Side-chain swaps in a minibinder against cytochrome c oxidase assembly factor 6

The binder covers a helical surface of cytochrome c oxidase assembly factor 6 where tryptophan, tyrosine and phenylalanine rings lie among positively charged arginines and lysines. The starting design, a 63-residue minibinder, meets this surface with its second and fourth helices. None of these binders has been made or assayed; all structures and outcomes are computed.

Target sequence: MINFLFVFGAVMTAPNSAERKACWDARDHLWKCLDDNDDNVASCQRFQSEFEAKCPAQWVKYFTKRRDFLKYKEKMQTEGFAPAEGPQGAS

Starting binder sequence: PSPELEARGKRKLGVIEYEAMMIVMGIERGADPDSPAVRAEIRRVIRETDSQDVKVVLSSFLQ

Modelled complex:
């Protein structure tokens, strides 16, 4: 009955909270850098590379879309499609 | 070719992607991905979406 070691030789833990935590931590570090640098990616390239290294490609695409959507939504709430109807022609 | 079918598909695609985003954000905020209600929503969105990226992201919670 020693052969159950072969059954246990495979990873018993699924890709799990530890791997997700590494990906989500890298995401948080990148997003903090972008927040601190007005979304200047050139200043945050090291964090971008780490994010892409720690996260599966599908998660990278998902988080990138999510940040773009939430930034757009925040802009719409603050500016209302840009202030095209701001103080009308006061000139 | 049927332009009405394409227009309907575009509308449904936007709604499903939004629902997927809400599921993931809910789990980040503490929703339990092992609960029957959350798992049912995950499986429904996987079934309904045309996006392979969404399928992969949501399937990671079912493992």
């Amino acid at each position: 009955m020693i052969n159950f070691l072969f059954v246990f030789g495979a990873v018993m833990t699924a890709p799990n909270s530890a791997e997700r935590k590494a990906c989500w931590d890298a995401r948080d570090h990148l997003w903090k850098c972008l927040d601190d640098n007005d979304d200047n990616v050139a200043s945050c390239q090291r964090f971008q590379s780490e994010f892409e290294a720690k996260c599966p490609a599908q998660w990278v695409k998902y988080f990138t879309k999510r940040r773009d959507f939430l930034k757009y939504k925040e802009k719409m709430q603050t500016e209302g499609f840009a202030p095209a109807e701001g103080p009308q022609g006061a000139s | 070719p049927s332009p009405e079918l394409e227009a309907r598909g575009k509308r449904k695609l936007g709604v499903i992607e939004y629902e997927a985003m809400m599921i993931v954000m809910g789990i980040e905020r503490g929703a339990d991905p092992d609960s029957p209600a959350v798992r049912a929503e995950i499986r429904r969105v996987i079934r309904e979406t045309d996006s392979q990226d969404v399928k992969v992201v949501l399937s990671s919670f079912l493992q």

Each step makes one swap in the parent sequence, meaning the best design up to that point, and is judged against it.

Step 1. All told, the M21S variant is predicted to bind the target far more weakly. In helix 2 of the binder, Met21 lies against Tyr62, Arg66 and Phe69 of the target. With serine, no reliable bound arrangement emerges, probably because so small and polar a side chain cannot fill the space between the rings.

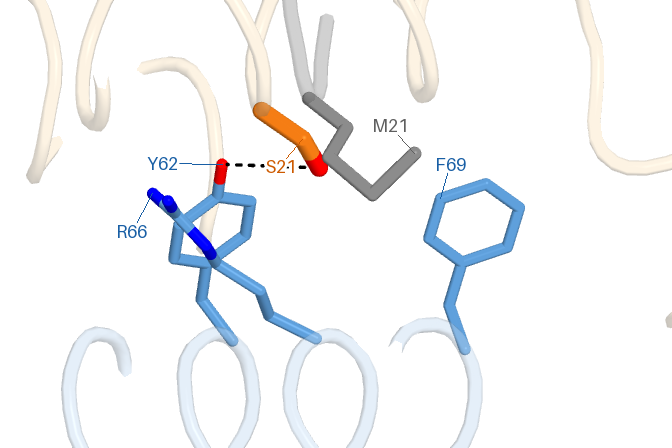
M21S beside target Tyr62, Arg66 and Phe69, with the old side chain in gray, the new one in orange and target residues in blue. These views use one predicted model apiece and draw its polar contacts as dashes; only those that persist from model to model count as bonds in the text.

Step 2. The Y18Q mutant is expected to bind the target more avidly than the parent sequence. Tyrosine and glutamine at this helix 2 position both rest on target Phe69, but the binder shifts and its Val57 loses touch with target Gln58. These contacts do not explain the gain. Y18Q is carried forward.

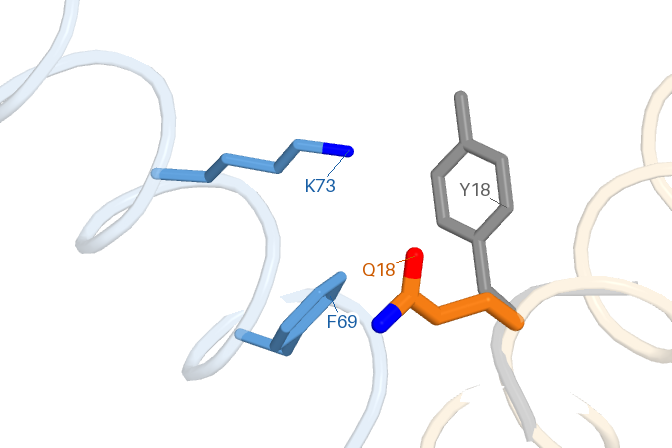
Y18Q near target Phe69 and Lys73, with the old binder overlaid on the new pose.

Step 3. Introduced into the parent sequence, the M25E swap severely impairs predicted binding. Met25, in binder helix 2, leans on target Arg66; glutamate keeps that contact and adds a salt bridge to it. The binder moves, so that its Val57 regains target Gln58 while its Asp53 loses a salt bridge with target Lys65. The new charge pair apparently cannot make up for the loss of methionine's nonpolar surface.

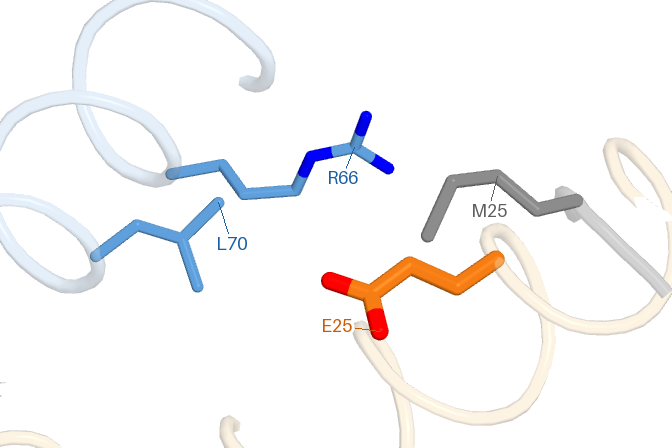
M25E near target Arg66 and Leu70, with the old binder overlaid on the new pose.

Step 4. Engineered into the parent sequence, the M25Y swap greatly loosens modelled binding. Tyrosine only grazes target Arg66, and binder Glu17 loses its salt bridge with target Lys65. A rigid ring may be unable to lie along the arginine as flexible methionine does.

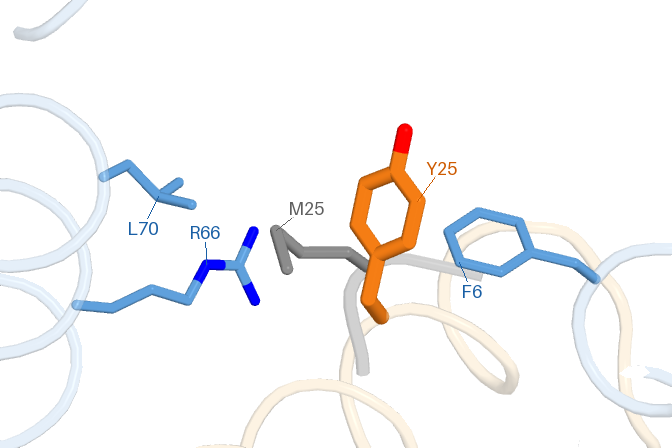
M25Y with target Phe6, Arg66 and Leu70.

Step 5. For D53T, the computed call is better binding. Asp53, in binder helix 4, touches target Gln58, Lys61 and Tyr62 and forms a salt bridge with target Lys65. Threonine gives up the bridge, keeps the other contacts and hydrogen-bonds to Gln58 as the binder resettles. A neutral side chain bearing a hydroxyl and a methyl group seems to suit this partly polar, partly aromatic spot. D53T joins the parent sequence.

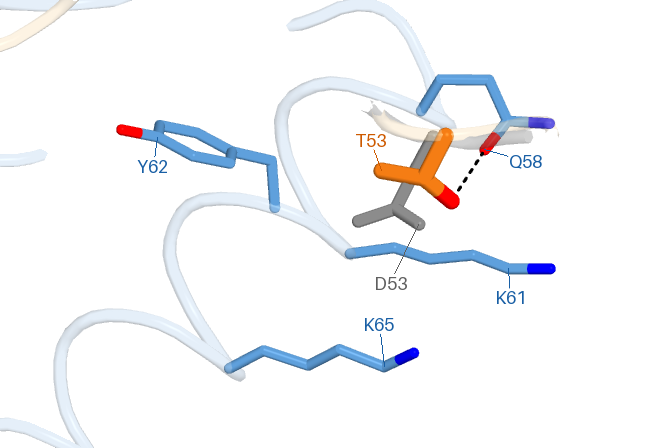
D53T with target Gln58, Lys61, Tyr62 and Lys65.

Step 6. All told, the R8E variant is predicted to bind about as well as the parent sequence. Neither residue makes a lasting target contact from this position in binder helix 1, which probably explains why reversing the charge matters so little. The swap is not kept.

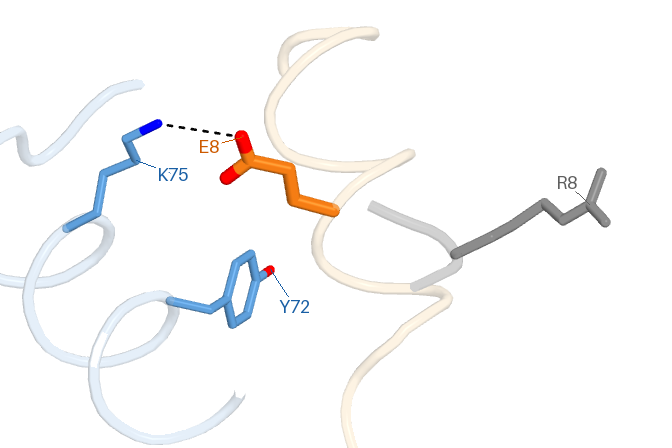
R8E with target Tyr72 and Lys75, the old binder superimposed on the new pose.

Step 7. The F61Y mutant is expected to bind less avidly than the parent sequence. Phe61, in binder helix 4, nestles against target Arg20, Trp24 and Trp59, whereas tyrosine retains only Trp59. The added hydroxyl may be too polar or too bulky to let the ring sit in the same way.

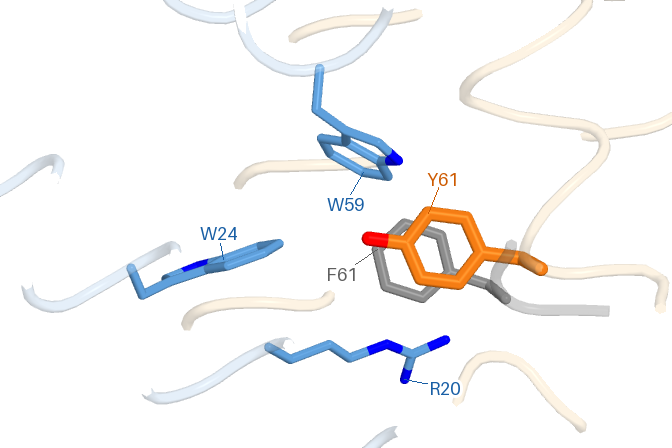
F61Y with target Arg20, Trp24 and Trp59.

Step 8. Placed in the parent sequence, the V57W swap sharply impairs predicted binding. Val57, in binder helix 4, fits against target Trp59 and Tyr62, and the tryptophan variant cannot be positioned on the target with confidence. The large indole probably overfills a space suited to valine.

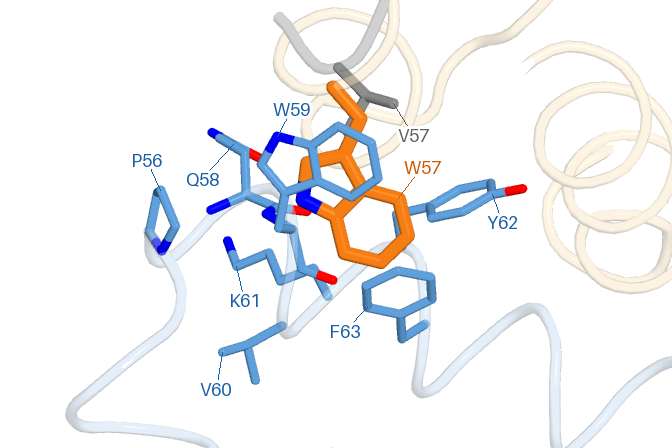
V57W overlaid on the earlier design's pose, among target residues including Gln58, Trp59, Tyr62 and Phe63.

Step 9. Built into the parent sequence, the E28D swap greatly loosens computed binding. Glu28, in binder helix 2, lies against target Trp24 and forms salt bridges with target Arg27 and Arg66. Aspartate yields no dependable model of the complex. It has the same charge but is one methylene shorter, which suggests that reach matters here.

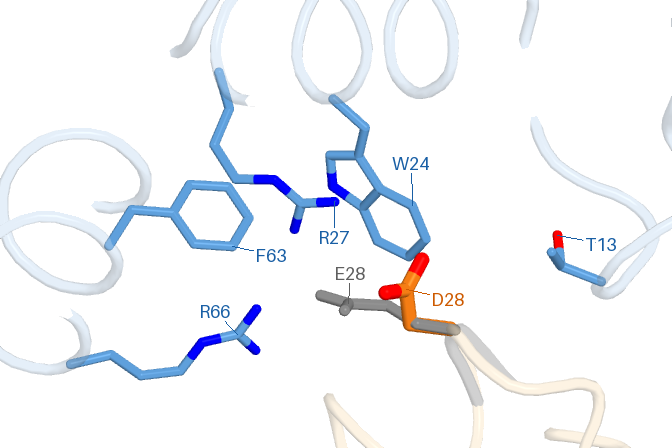
E28D overlaid on the earlier design's pose, with target residues including Trp24, Arg27 and Arg66.

Step 10. For S60Y, the predicted call is worse binding. Ser60, in binder helix 4, makes a backbone hydrogen bond with target Arg20. Tyrosine loses this bond and instead touches target Ala14, Pro15 and Trp59. The extra packing appears to be worth less than the polar link it replaces.

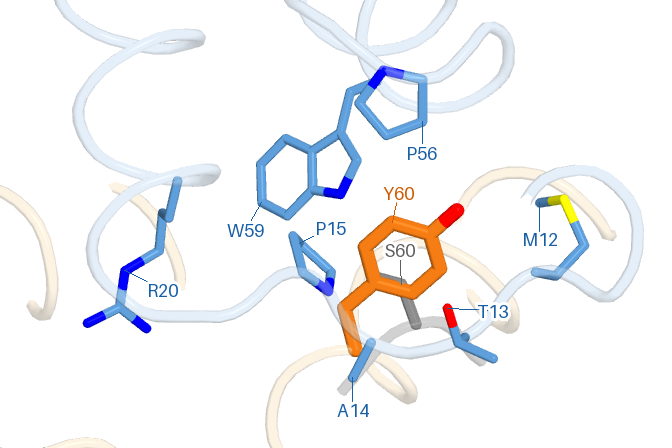
S60Y with target residues including Ala14, Pro15, Arg20 and Trp59.

Step 11. Overall, the M21L variant is predicted to bind the target more weakly. In the current parent sequence, Met21 contacts target Arg66, Phe69 and Leu70. Leucine keeps Arg66 and Phe69, but both it and binder Met25 fall short of Leu70. Leucine is still hydrophobic, so its shorter, branched shape is the likely cost.

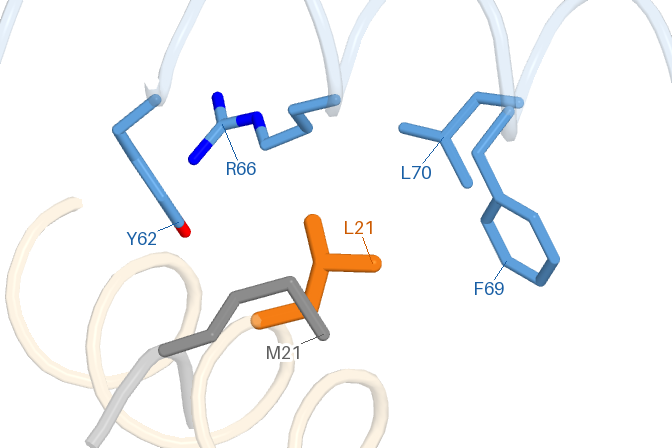
M21L with target Tyr62, Arg66, Phe69 and Leu70.

Step 12. The M21Q mutant is expected to bind far less avidly than the parent sequence. Glutamine touches target Tyr62 and Arg66 but gives up Phe69 and Leu70, and binder Met25 again loses target Leu70. Together with the serine and leucine results, this suggests that the site needs nonpolar character first and methionine's shape second.

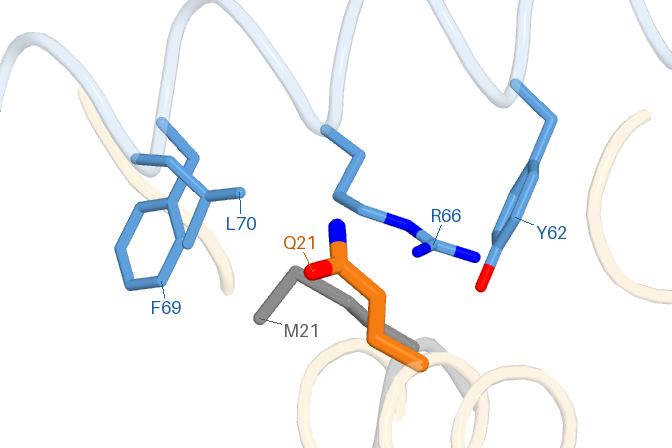
M21Q with target Tyr62, Arg66, Phe69 and Leu70.

Step 13. Introduced into the parent sequence, the M25D swap impairs modelled binding. Binder Met25 rests on target Arg66 and Leu70, while aspartate merely brushes Arg66. As with glutamate and tyrosine, the replacement seems a poor substitute for a flexible nonpolar chain, even though its charge complements the arginine.

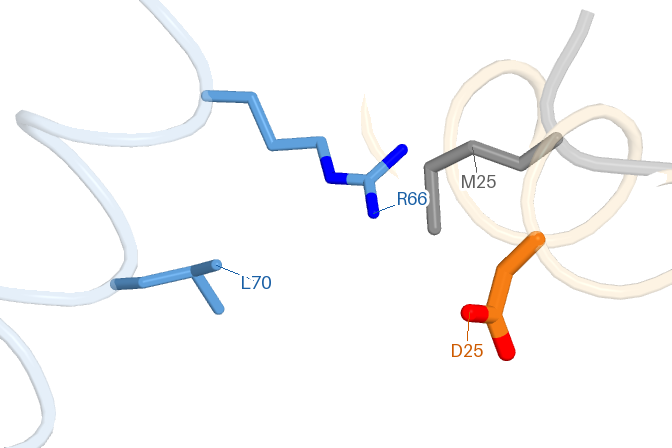
M25D with target Arg66 and Leu70.

Step 14. Engineered into the parent sequence, the D34Y swap roughly preserves predicted binding. Asp34, in a binder loop, has only a glancing contact with target Pro15, and tyrosine makes no persistent one. The position appears peripheral, and the aspartate stays.

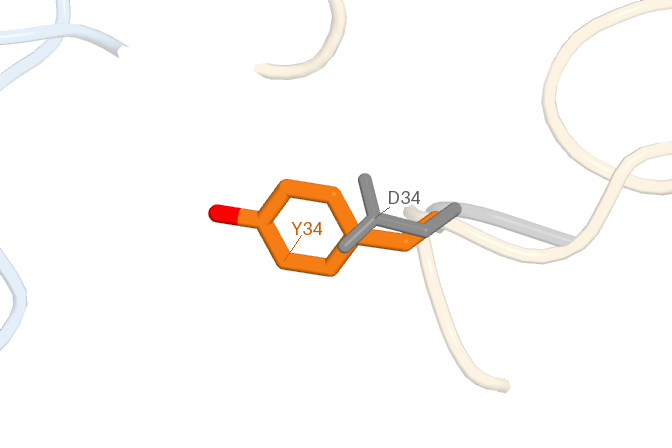
D34Y with the old binder overlaid on the new pose and no target residue near enough to draw.

Step 15. For F61K, the computed call is far worse binding. The binder loses the ring that meets target Arg20, Trp24 and Trp59, and no trustworthy bound position is found. Lysine probably covers the tryptophans poorly and brings a like charge near the arginine. Along with the tyrosine result, this points to a preference for a wholly nonpolar ring.

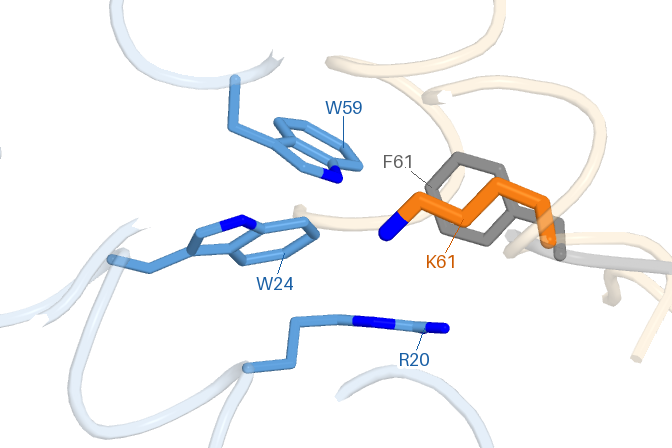
F61K overlaid on the earlier design's pose, with target Arg20, Trp24 and Trp59.

Step 16. All told, the G9L variant is predicted to bind the target more strongly. Gly9, in binder helix 1, has no stable target contact, whereas leucine settles against target Phe69, Tyr72 and Lys73. Binder Leu5 now reaches target Met76, and binder Lys12 gains a salt bridge with target Asp68 and contact with Tyr72, although binder Met25 loses target Leu70. The new hydrophobic side chain seems to draw helix 1 into the interface, and leucine also generally favors a helix more than glycine does. G9L is carried forward.

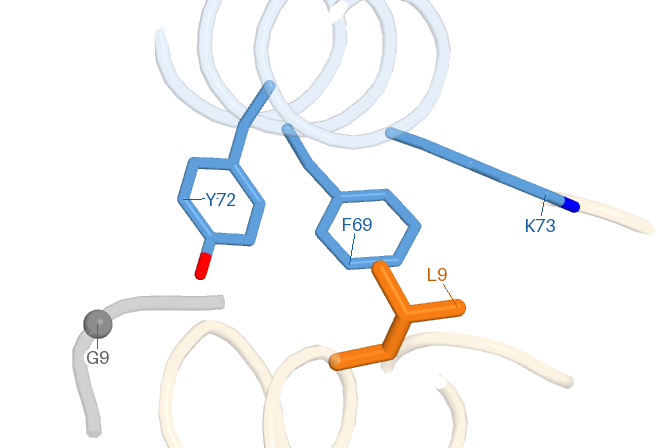
G9L with target Phe69, Tyr72 and Lys73, the old binder superimposed on the new pose.

Step 17. The E28W mutant is expected to bind far less avidly than the parent sequence. Binder Glu28 touches target Trp24 and pairs with target Arg27 and Arg66; with tryptophan, the binder's placement becomes uncertain. A bulky neutral ring cannot form those salt bridges. Read alongside aspartate, this suggests that both charge and reach are needed.

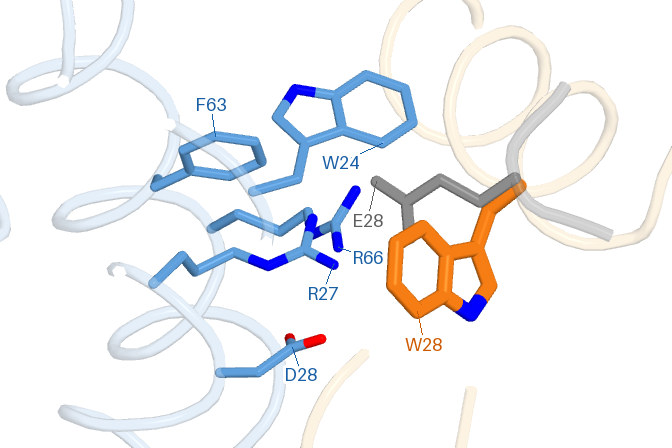
E28W overlaid on the earlier design's pose, with target residues including Trp24, Arg27 and Arg66.

The best design overall combines G9L, Y18Q and D53T. It is predicted to bind far better than the starting design, and its interface is modelled with confidence.

Final binder sequence: PSPELEARLKRKLGVIEQEAMMIVMGIERGADPDSPAVRAEIRRVIRETDSQTVKVVLSSFLQ

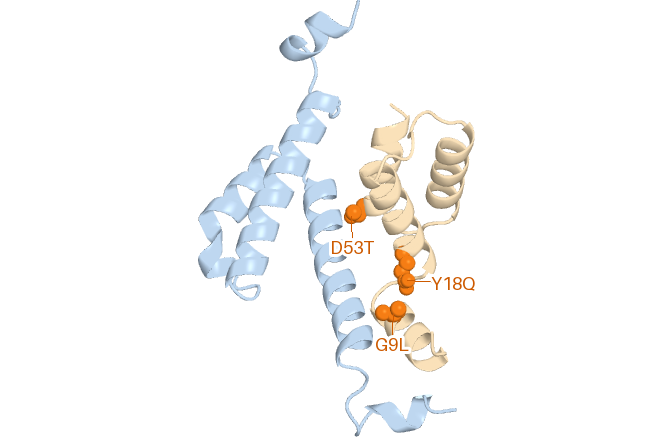
The whole final complex, with the target in pale blue, the binder in pale orange and the side chains changed by G9L, Y18Q and D53T as orange spheres.

Against this target, the predictions favor a closely fitted nonpolar core. In the binder, that means a long, flexible Met21 against target Tyr62, Lys65, Arg66 and Phe69; Met25 along target Arg66; a compact Val57 against target Trp59 and Tyr62; and an unsubstituted Phe61 ring among target Arg20, Trp24 and Trp59. Beside this core, they favor binder Glu28, an acid long enough to reach target Arg27 and Arg66.

Around the edges, the predictions favor a hydrophobic Leu9 on the binder, extending the interface toward target Tyr72, and a small, neutral Thr53 that hydrogen-bonds to target Gln58. They also prefer glutamine to tyrosine at binder position 18, and serine to tyrosine at position 60. Binder positions 8 and 34 tolerate the swaps tried.

The changes to avoid, by these predictions, are polar or shortened side chains in the binder's core, large rings at its positions 25, 28, 57 and 60, and a shorter acid at position 28. Although the target surface is rich in positive charge, trading Met25 for an acid weakens predicted binding even when a salt bridge forms.